Student: What is the target here, and which part of it does the binder sit on? I have these two sequences.
Target, an ACT domain-containing protein: MAIAHLEVVARSTPELLERICRVLRHRGATLEHLVFSTADERVRIELSARLRGDPDLMVRQLERLPDVETVCRFNTS
Starting design, a 69-residue minibinder: MVEIEFEGEFLEEEVKELKEELKKNEEDKWDIVIKFINRILKEFGDNYEIILRISPNFKHIEIRVKPKQ

A model of the two together, with the target as the first chain:
């Protein structure tokens, strides 16, 4: 298993976080850490998730969600 | 158990309910917190900035709900 670190930028909608969590569950990912903030009609979400599969598949599924603008993997120290 | 740091004008009762729910439900803590924030977004997202930080293992949760500038 590995930890993936993602940044998601999306338009602010009430159901966004639930949809993200659904994708994580579908990919067998366990959410480890979350930072969520709203600004300027958008939300920025930094998350860390533990998963077995390919994180890039999860990224592509997240990118397809309504209102999601970008999804990026990143490293943290 | 779970330390909740809350800053906001009028959500103290809702935060207390969240804290109690997290104590009761060991398995679904992420779902509980996400549903809570989704409700706050629906009610206050247009006029308030919302910051949520959740540490690993739910040791610390920070929630800030402040009027937009």

Tutor: ACT domains are small modules, often found in proteins regulated by amino acids. The site combines a strand, Leu31 to Thr38, with a helix carrying Leu17, Glu18, Cys21 and Arg25, and a loop from Ser12 to Pro14. The binder lays its helix 2 and strand 2 there. In the starting design, backbone hydrogen bonds link binder Ile50, Leu52 and Ile54 to target Thr38, Phe36 and Leu34, while binder Trp30 covers target Leu31 to Leu34 and binder Asp31 forms a salt bridge with target Arg25. Every structure and every binding verdict we discuss is computed; none comes from an experiment.

Student: The starting design is our first reference, then. What does the double mutant I54L, P56F do? Position 54 is in strand 2 and position 56 in the loop after it.

Tutor: The pair is predicted to be tolerated, with binding about the same, so the reference stays. Leu54 keeps Ile54's backbone hydrogen bonds to target His33 and Leu34 and still covers Leu34. Pro56 rested on target His33; Phe56 instead makes a backbone hydrogen bond with Glu32. Binder Trp30 loses its contacts with Glu32 and His33. Perhaps these gains and losses offset each other.

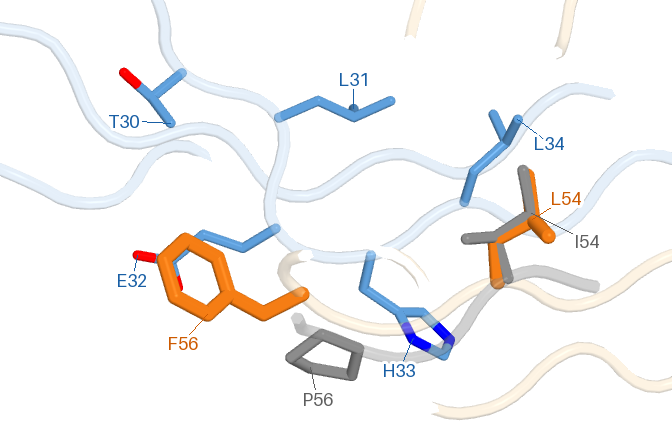
I54L and P56F near target Thr30 to Leu34, with the old side chains gray, the new ones orange and the target's residues blue. The close-ups each come from a single predicted structure, whose polar contacts are dashed; only those that persist from model to model count as bonds in the text.

Student: Next is L41Q with R53I. One puts a polar side chain on helix 2, the other a greasy one on strand 2.

Tutor: Predicted binding is much stronger, and this mutant becomes the reference. Leu41 lay against target Phe36. Gln41 turns to the loop, where its side chain hydrogen-bonds to Ser12 and to the backbone of Thr13, and it also touches Pro14. Position 53 stays against target Val35, now with an oily Ile53 in place of a charged arginine. Both changes plausibly suit their surroundings, but the mutant can't divide the credit.

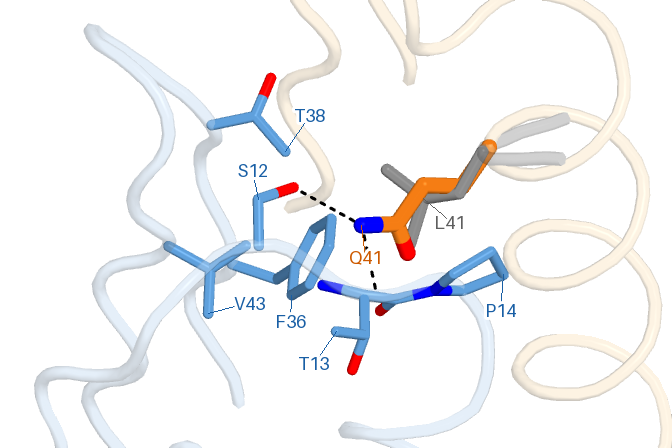
L41Q beside target Ser12, Thr13, Pro14, Phe36, Thr38 and Val43.

Student: Starting from that, how does E49F with P56G fare? Strand 2 gains an aromatic ring, and the loop loses its proline.

Tutor: The combination is predicted to be severely damaging, so the reference is kept. On paper there are gains: Phe49 covers target Thr38 and Ala39, which Glu49 only grazed, and Gly56 makes a backbone hydrogen bond with Glu32. Against that, Pro56's contact with His33 goes, binder Trp30 lets go of Glu32 and His33, and binder Asn38 leaves Glu18. The losses may outweigh the gains, though neither mutation can be blamed alone.

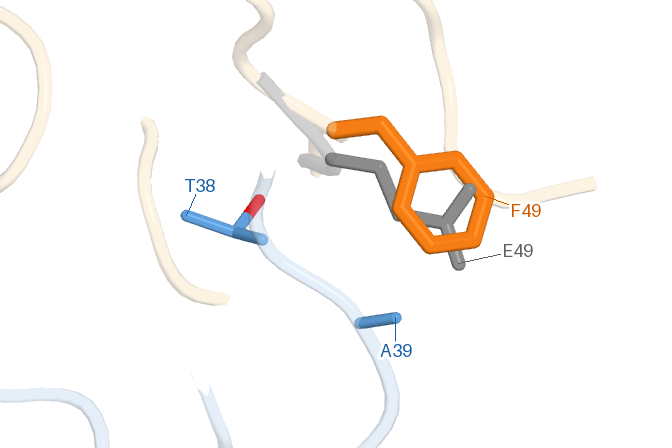
E49F beside target Thr38 and Ala39.

Student: What about I50A and I51T, neighbours on strand 2?

Tutor: Predicted binding is far weaker, and the reference stands. Ile50 covered target Phe36 and made two backbone hydrogen bonds to Thr38. Ala50 keeps only the backbone-to-backbone one and loses Phe36, probably because its side chain is so short. Position 51 only skims the target before and after. In addition, binder Asp46 now sits near target Glu41, and both are negative. With two mutations made together, the share of each is unknown.

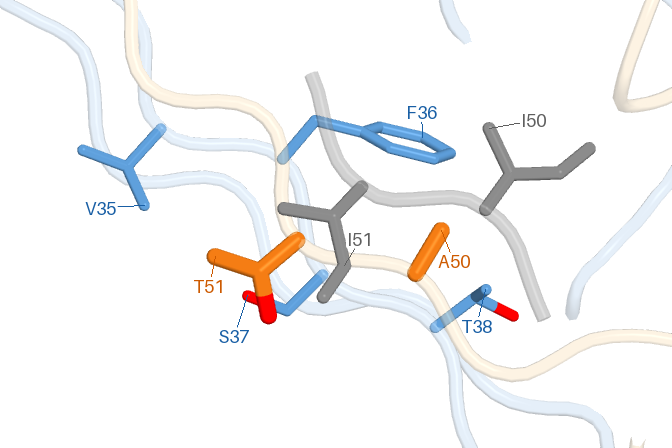
I50A and I51T beside target Val35, Phe36, Ser37 and Thr38.

Student: Now a single mutation, I34M, in the middle of helix 2. Methionine is about as greasy as isoleucine, but longer and unbranched.

Tutor: It is predicted to be strongly damaging, so nothing is carried forward. Ile34 fits against target Leu17, Glu18 and Cys21; Met34 keeps Leu17 and Cys21 but loses Glu18. Elsewhere, Trp30 loses Glu32 and His33, and binder Ile54 comes off Leu34. A few new contacts appear, including binder Leu52 on Leu34, without making up the difference. Methionine's different shape may fit this spot poorly.

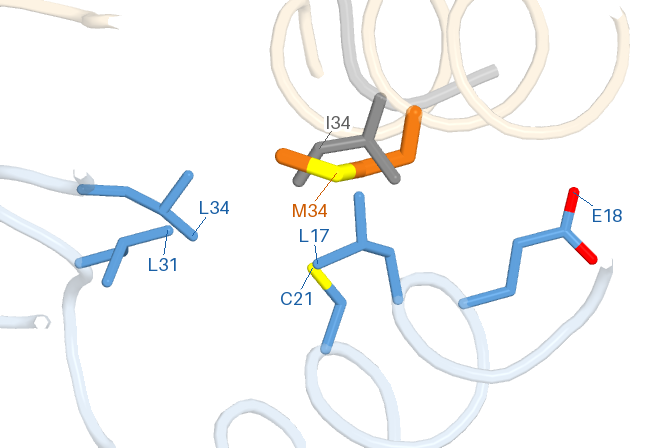
I34M beside target Leu17, Glu18, Cys21, Leu31 and Leu34.

Student: And I51V, a slight trim on strand 2?

Tutor: Predicted binding hardly moves, and the reference remains. Ile51 only brushes target Phe36 and Ser37, and Val51 does the same. A small change in size at a lightly used position would be expected to matter little.

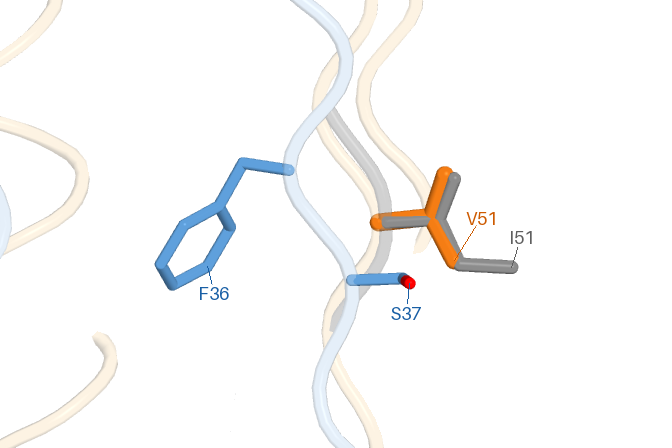
I51V beside target Phe36 and Ser37.

Student: F6L is on strand 1. Does swapping an aromatic for a smaller greasy residue there matter?

Tutor: Yes: predicted binding is stronger, and the mutant with Leu6 is the new reference. Neither Phe6 nor Leu6 holds a lasting contact with the target, so any effect must be indirect. Two contacts do appear elsewhere, binder Ile37 on target Leu17 and binder Gln41 on Phe36. Whether they account for the improvement is unclear.

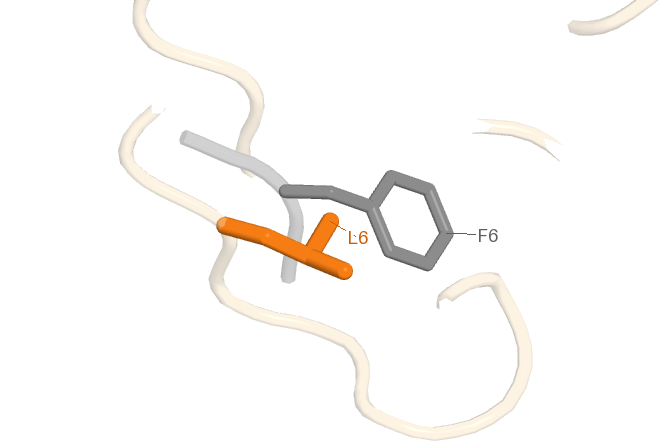
F6L, with no target residue close enough to be drawn.

Student: Back to helix 2, with I34V. Valine is branched like isoleucine but one carbon shorter.

Tutor: It is predicted to be damaging, and the reference doesn't change. Val34 still meets target Leu17 and Glu18 but no longer Cys21. The likely reason is size: the shorter side chain leaves part of the surface uncovered.

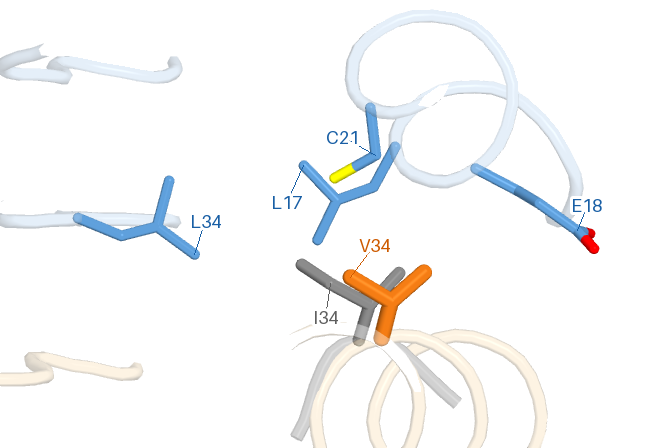
I34V beside target Leu17, Glu18, Cys21 and Leu34.

Student: One turn along the same helix, N38S replaces one polar residue with a smaller one. What happens?

Tutor: The mutation is predicted to be advantageous, and Ser38 joins the reference. In the reference it replaces, Asn38 hydrogen-bonds to target Glu18 and lies against it. Ser38 still touches Glu18, but its side chain hydrogen-bonds to the backbone of Pro14 instead. Binder Gln41 also settles on Pro14, giving up Phe36, and binder Ile37 loses Leu17. The smaller side chain may simply suit the space near the loop better.

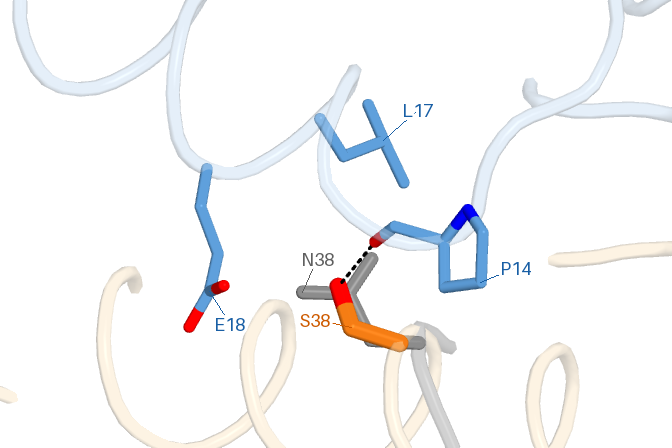
N38S beside target Pro14, Leu17 and Glu18.

Student: K24E reverses a charge on helix 1. Does binding respond?

Tutor: Barely, if at all: it is predicted to be tolerated, and the reference holds. Neither Lys24 nor Glu24 keeps a contact with the target, which fits the lack of effect.

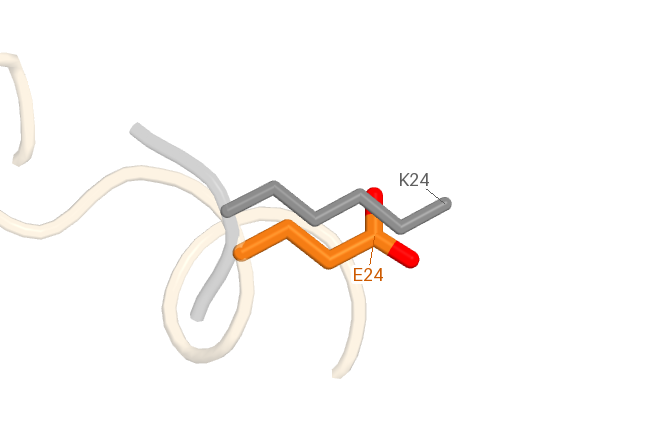
K24E, with no target residue close enough to be drawn.

Student: I53R puts arginine back on strand 2, this time by itself. How does it do?

Tutor: Predicted binding is weaker, so Ile53 stays in the reference. Both side chains lie against target Val35, so the list of contacts is the same. The difference probably lies in chemistry, since an oily isoleucine suits an oily valine better than a charged arginine does. This supports the R53I half of the earlier pair, while L41Q remains untested on its own.

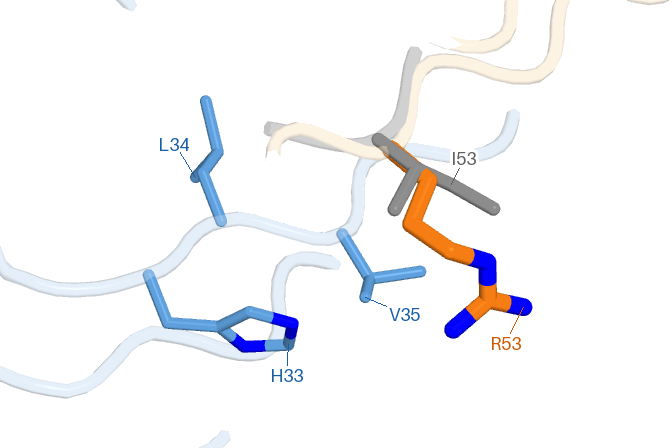
I53R beside target His33, Leu34 and Val35.

Student: What does I54M do, next door on the strand?

Tutor: It is predicted to be badly damaging, and the reference is unchanged. Met54 keeps both the backbone hydrogen bond with target Leu34 and the contact with its side chain. The losses are around it: binder Trp30 drops Glu32 and His33, and binder Pro56 drops His33. Perhaps the longer, unbranched methionine disturbs its neighbours. Leucine was tolerated here, though only alongside P56F.

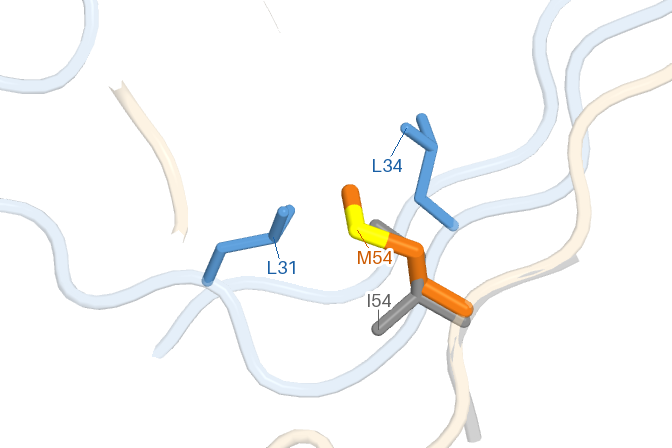
I54M beside target Leu31 and Leu34.

Student: And W30F with I53P? The first keeps an aromatic ring on helix 2, and the second puts proline into strand 2.

Tutor: Predicted binding is far weaker, and the reference survives again. Trp30 spans target Leu31, Glu32, His33 and Leu34, and Ile53 covers Val35. For this mutant the model gives no dependable placement on the target, so there are no new contacts to compare. Proline often disrupts strands, which may contribute, but the two mutations can't be separated.

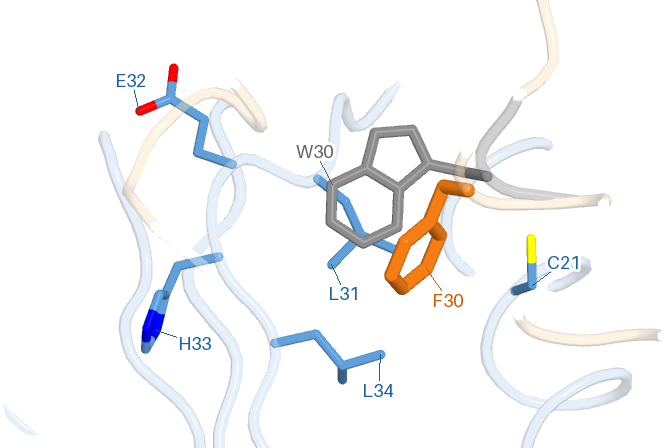
W30F laid onto the earlier design's pose, beside target Cys21, Leu31, Glu32, His33 and Leu34.

Student: I51V again, now with Leu6 and Ser38 in the reference. Does the new background change the answer?

Tutor: No, it is again predicted to be neutral, and Ile51 is kept. Both residues make the same faint contact with target Phe36 and Ser37, so little was at stake, it seems.

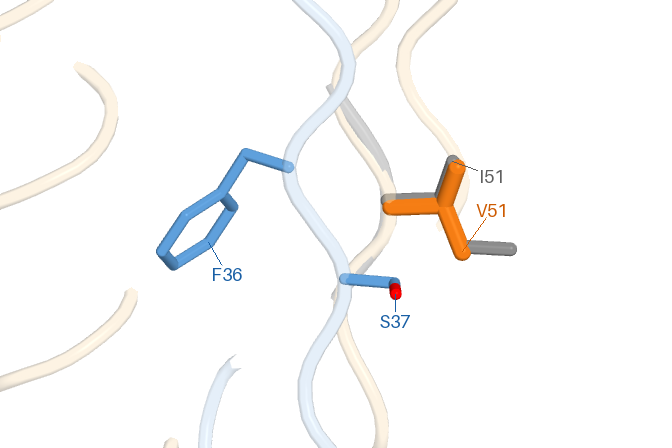
I51V in the newer reference, beside target Phe36 and Ser37.

Student: S55Q lengthens a polar side chain in the loop. Is there any effect?

Tutor: Predicted binding is about level, so the reference stays put. Ser55 and Gln55 both just graze target Glu32 and His33. Elsewhere, binder Ser38 loses its hydrogen bond to Pro14's backbone and binder Gln41 moves from Pro14 to Phe36, while binder Ile37 regains Leu17. These shifts may roughly cancel.

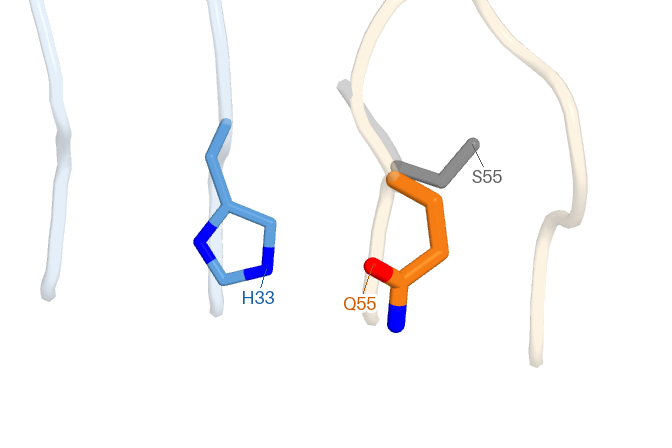
S55Q beside target His33.

Student: I37L, on helix 2, swaps two side chains of equal size but different branching. What is predicted?

Tutor: A large loss: predicted binding is much weaker, and Ile37 remains. The contacts don't explain this well. Ile37 only skims target Leu17 and Phe36, whereas Leu37 presses on both, and binder Gln41 also gains Phe36. The one recorded loss is binder Leu52's contact with Phe36. Leucine's different shape may crowd that area, but this is a tentative reading.

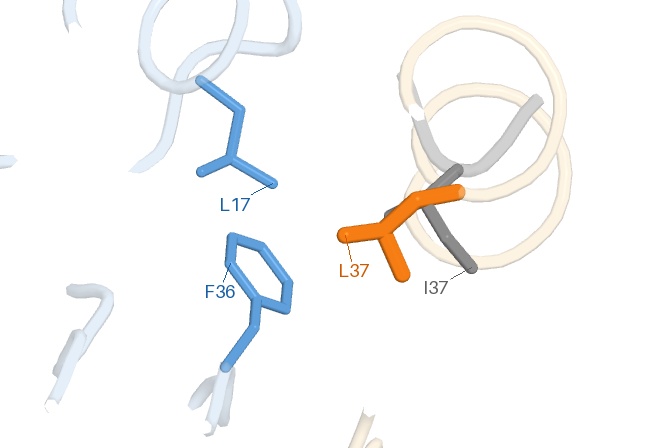
I37L beside target Leu17 and Phe36.

Student: What about I34T? Threonine is branched too, but smaller and partly polar.

Tutor: It is predicted to be damaging, and the reference is retained. Ile34 covers target Leu17, Glu18 and Cys21, but Thr34 reaches only Leu17. A smaller, more polar side chain probably fills this spot less well.

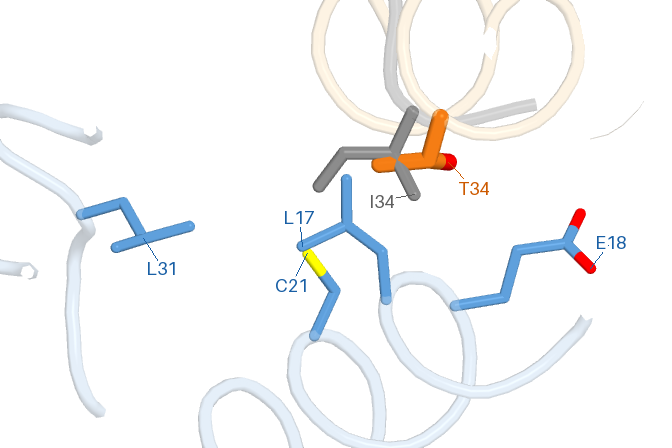
I34T beside target Leu17, Glu18, Cys21 and Leu31.

Student: So where does the reference end up?

Tutor: The best design is the one with F6L, N38S, L41Q and R53I, and its predicted binding is far stronger than the starting design's.
Final design: MVEIELEGEFLEEEVKELKEELKKNEEDKWDIVIKFISRIQKEFGDNYEIILIISPNFKHIEIRVKPKQ

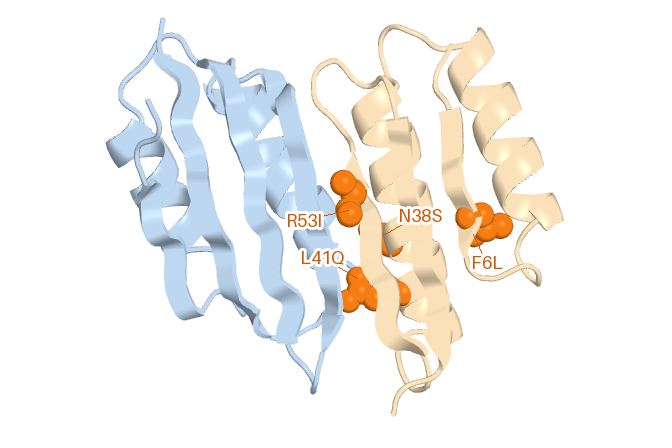
The whole final complex, with the target pale blue, the binder pale orange and the side chains that differ from the start shown as orange spheres.

Student: What does this target want from a binder?

Tutor: On helix 2, the predictions favor isoleucine at position 34, against target Leu17, Glu18 and Cys21; methionine, valine and threonine all do worse. They also favor isoleucine over leucine at 37, for reasons the contacts leave open. Near the target's loop, a small serine at 38 does better than asparagine. A glutamine at 41 that can hydrogen-bond to Ser12 and Thr13 looks promising, but it was only tried together with R53I.

On strand 2, the backbone hydrogen bonds to target Leu34, Phe36 and Thr38 run through every confident model. Position 53 wants an oily side chain against Val35, not arginine. Position 54 favors isoleucine over methionine. A bulky, greasy residue at 50 to cover Phe36 seems wise, though its loss was tested only together with I51T. Position 51 accepts valine.

Keep Trp30 across Leu31 to Leu34: its contacts with Glu32 and His33 are missing in several of the weaker mutants, although they also vanish in one that is tolerated. Be wary of proline at 53 and of E49F with P56G, remembering that each was tested only as part of a pair. Asp31, facing Arg25, and Lys42, near Pro14, were never varied, so their worth is still an open question. And F6L is a reminder that a residue away from the interface can also shift the prediction.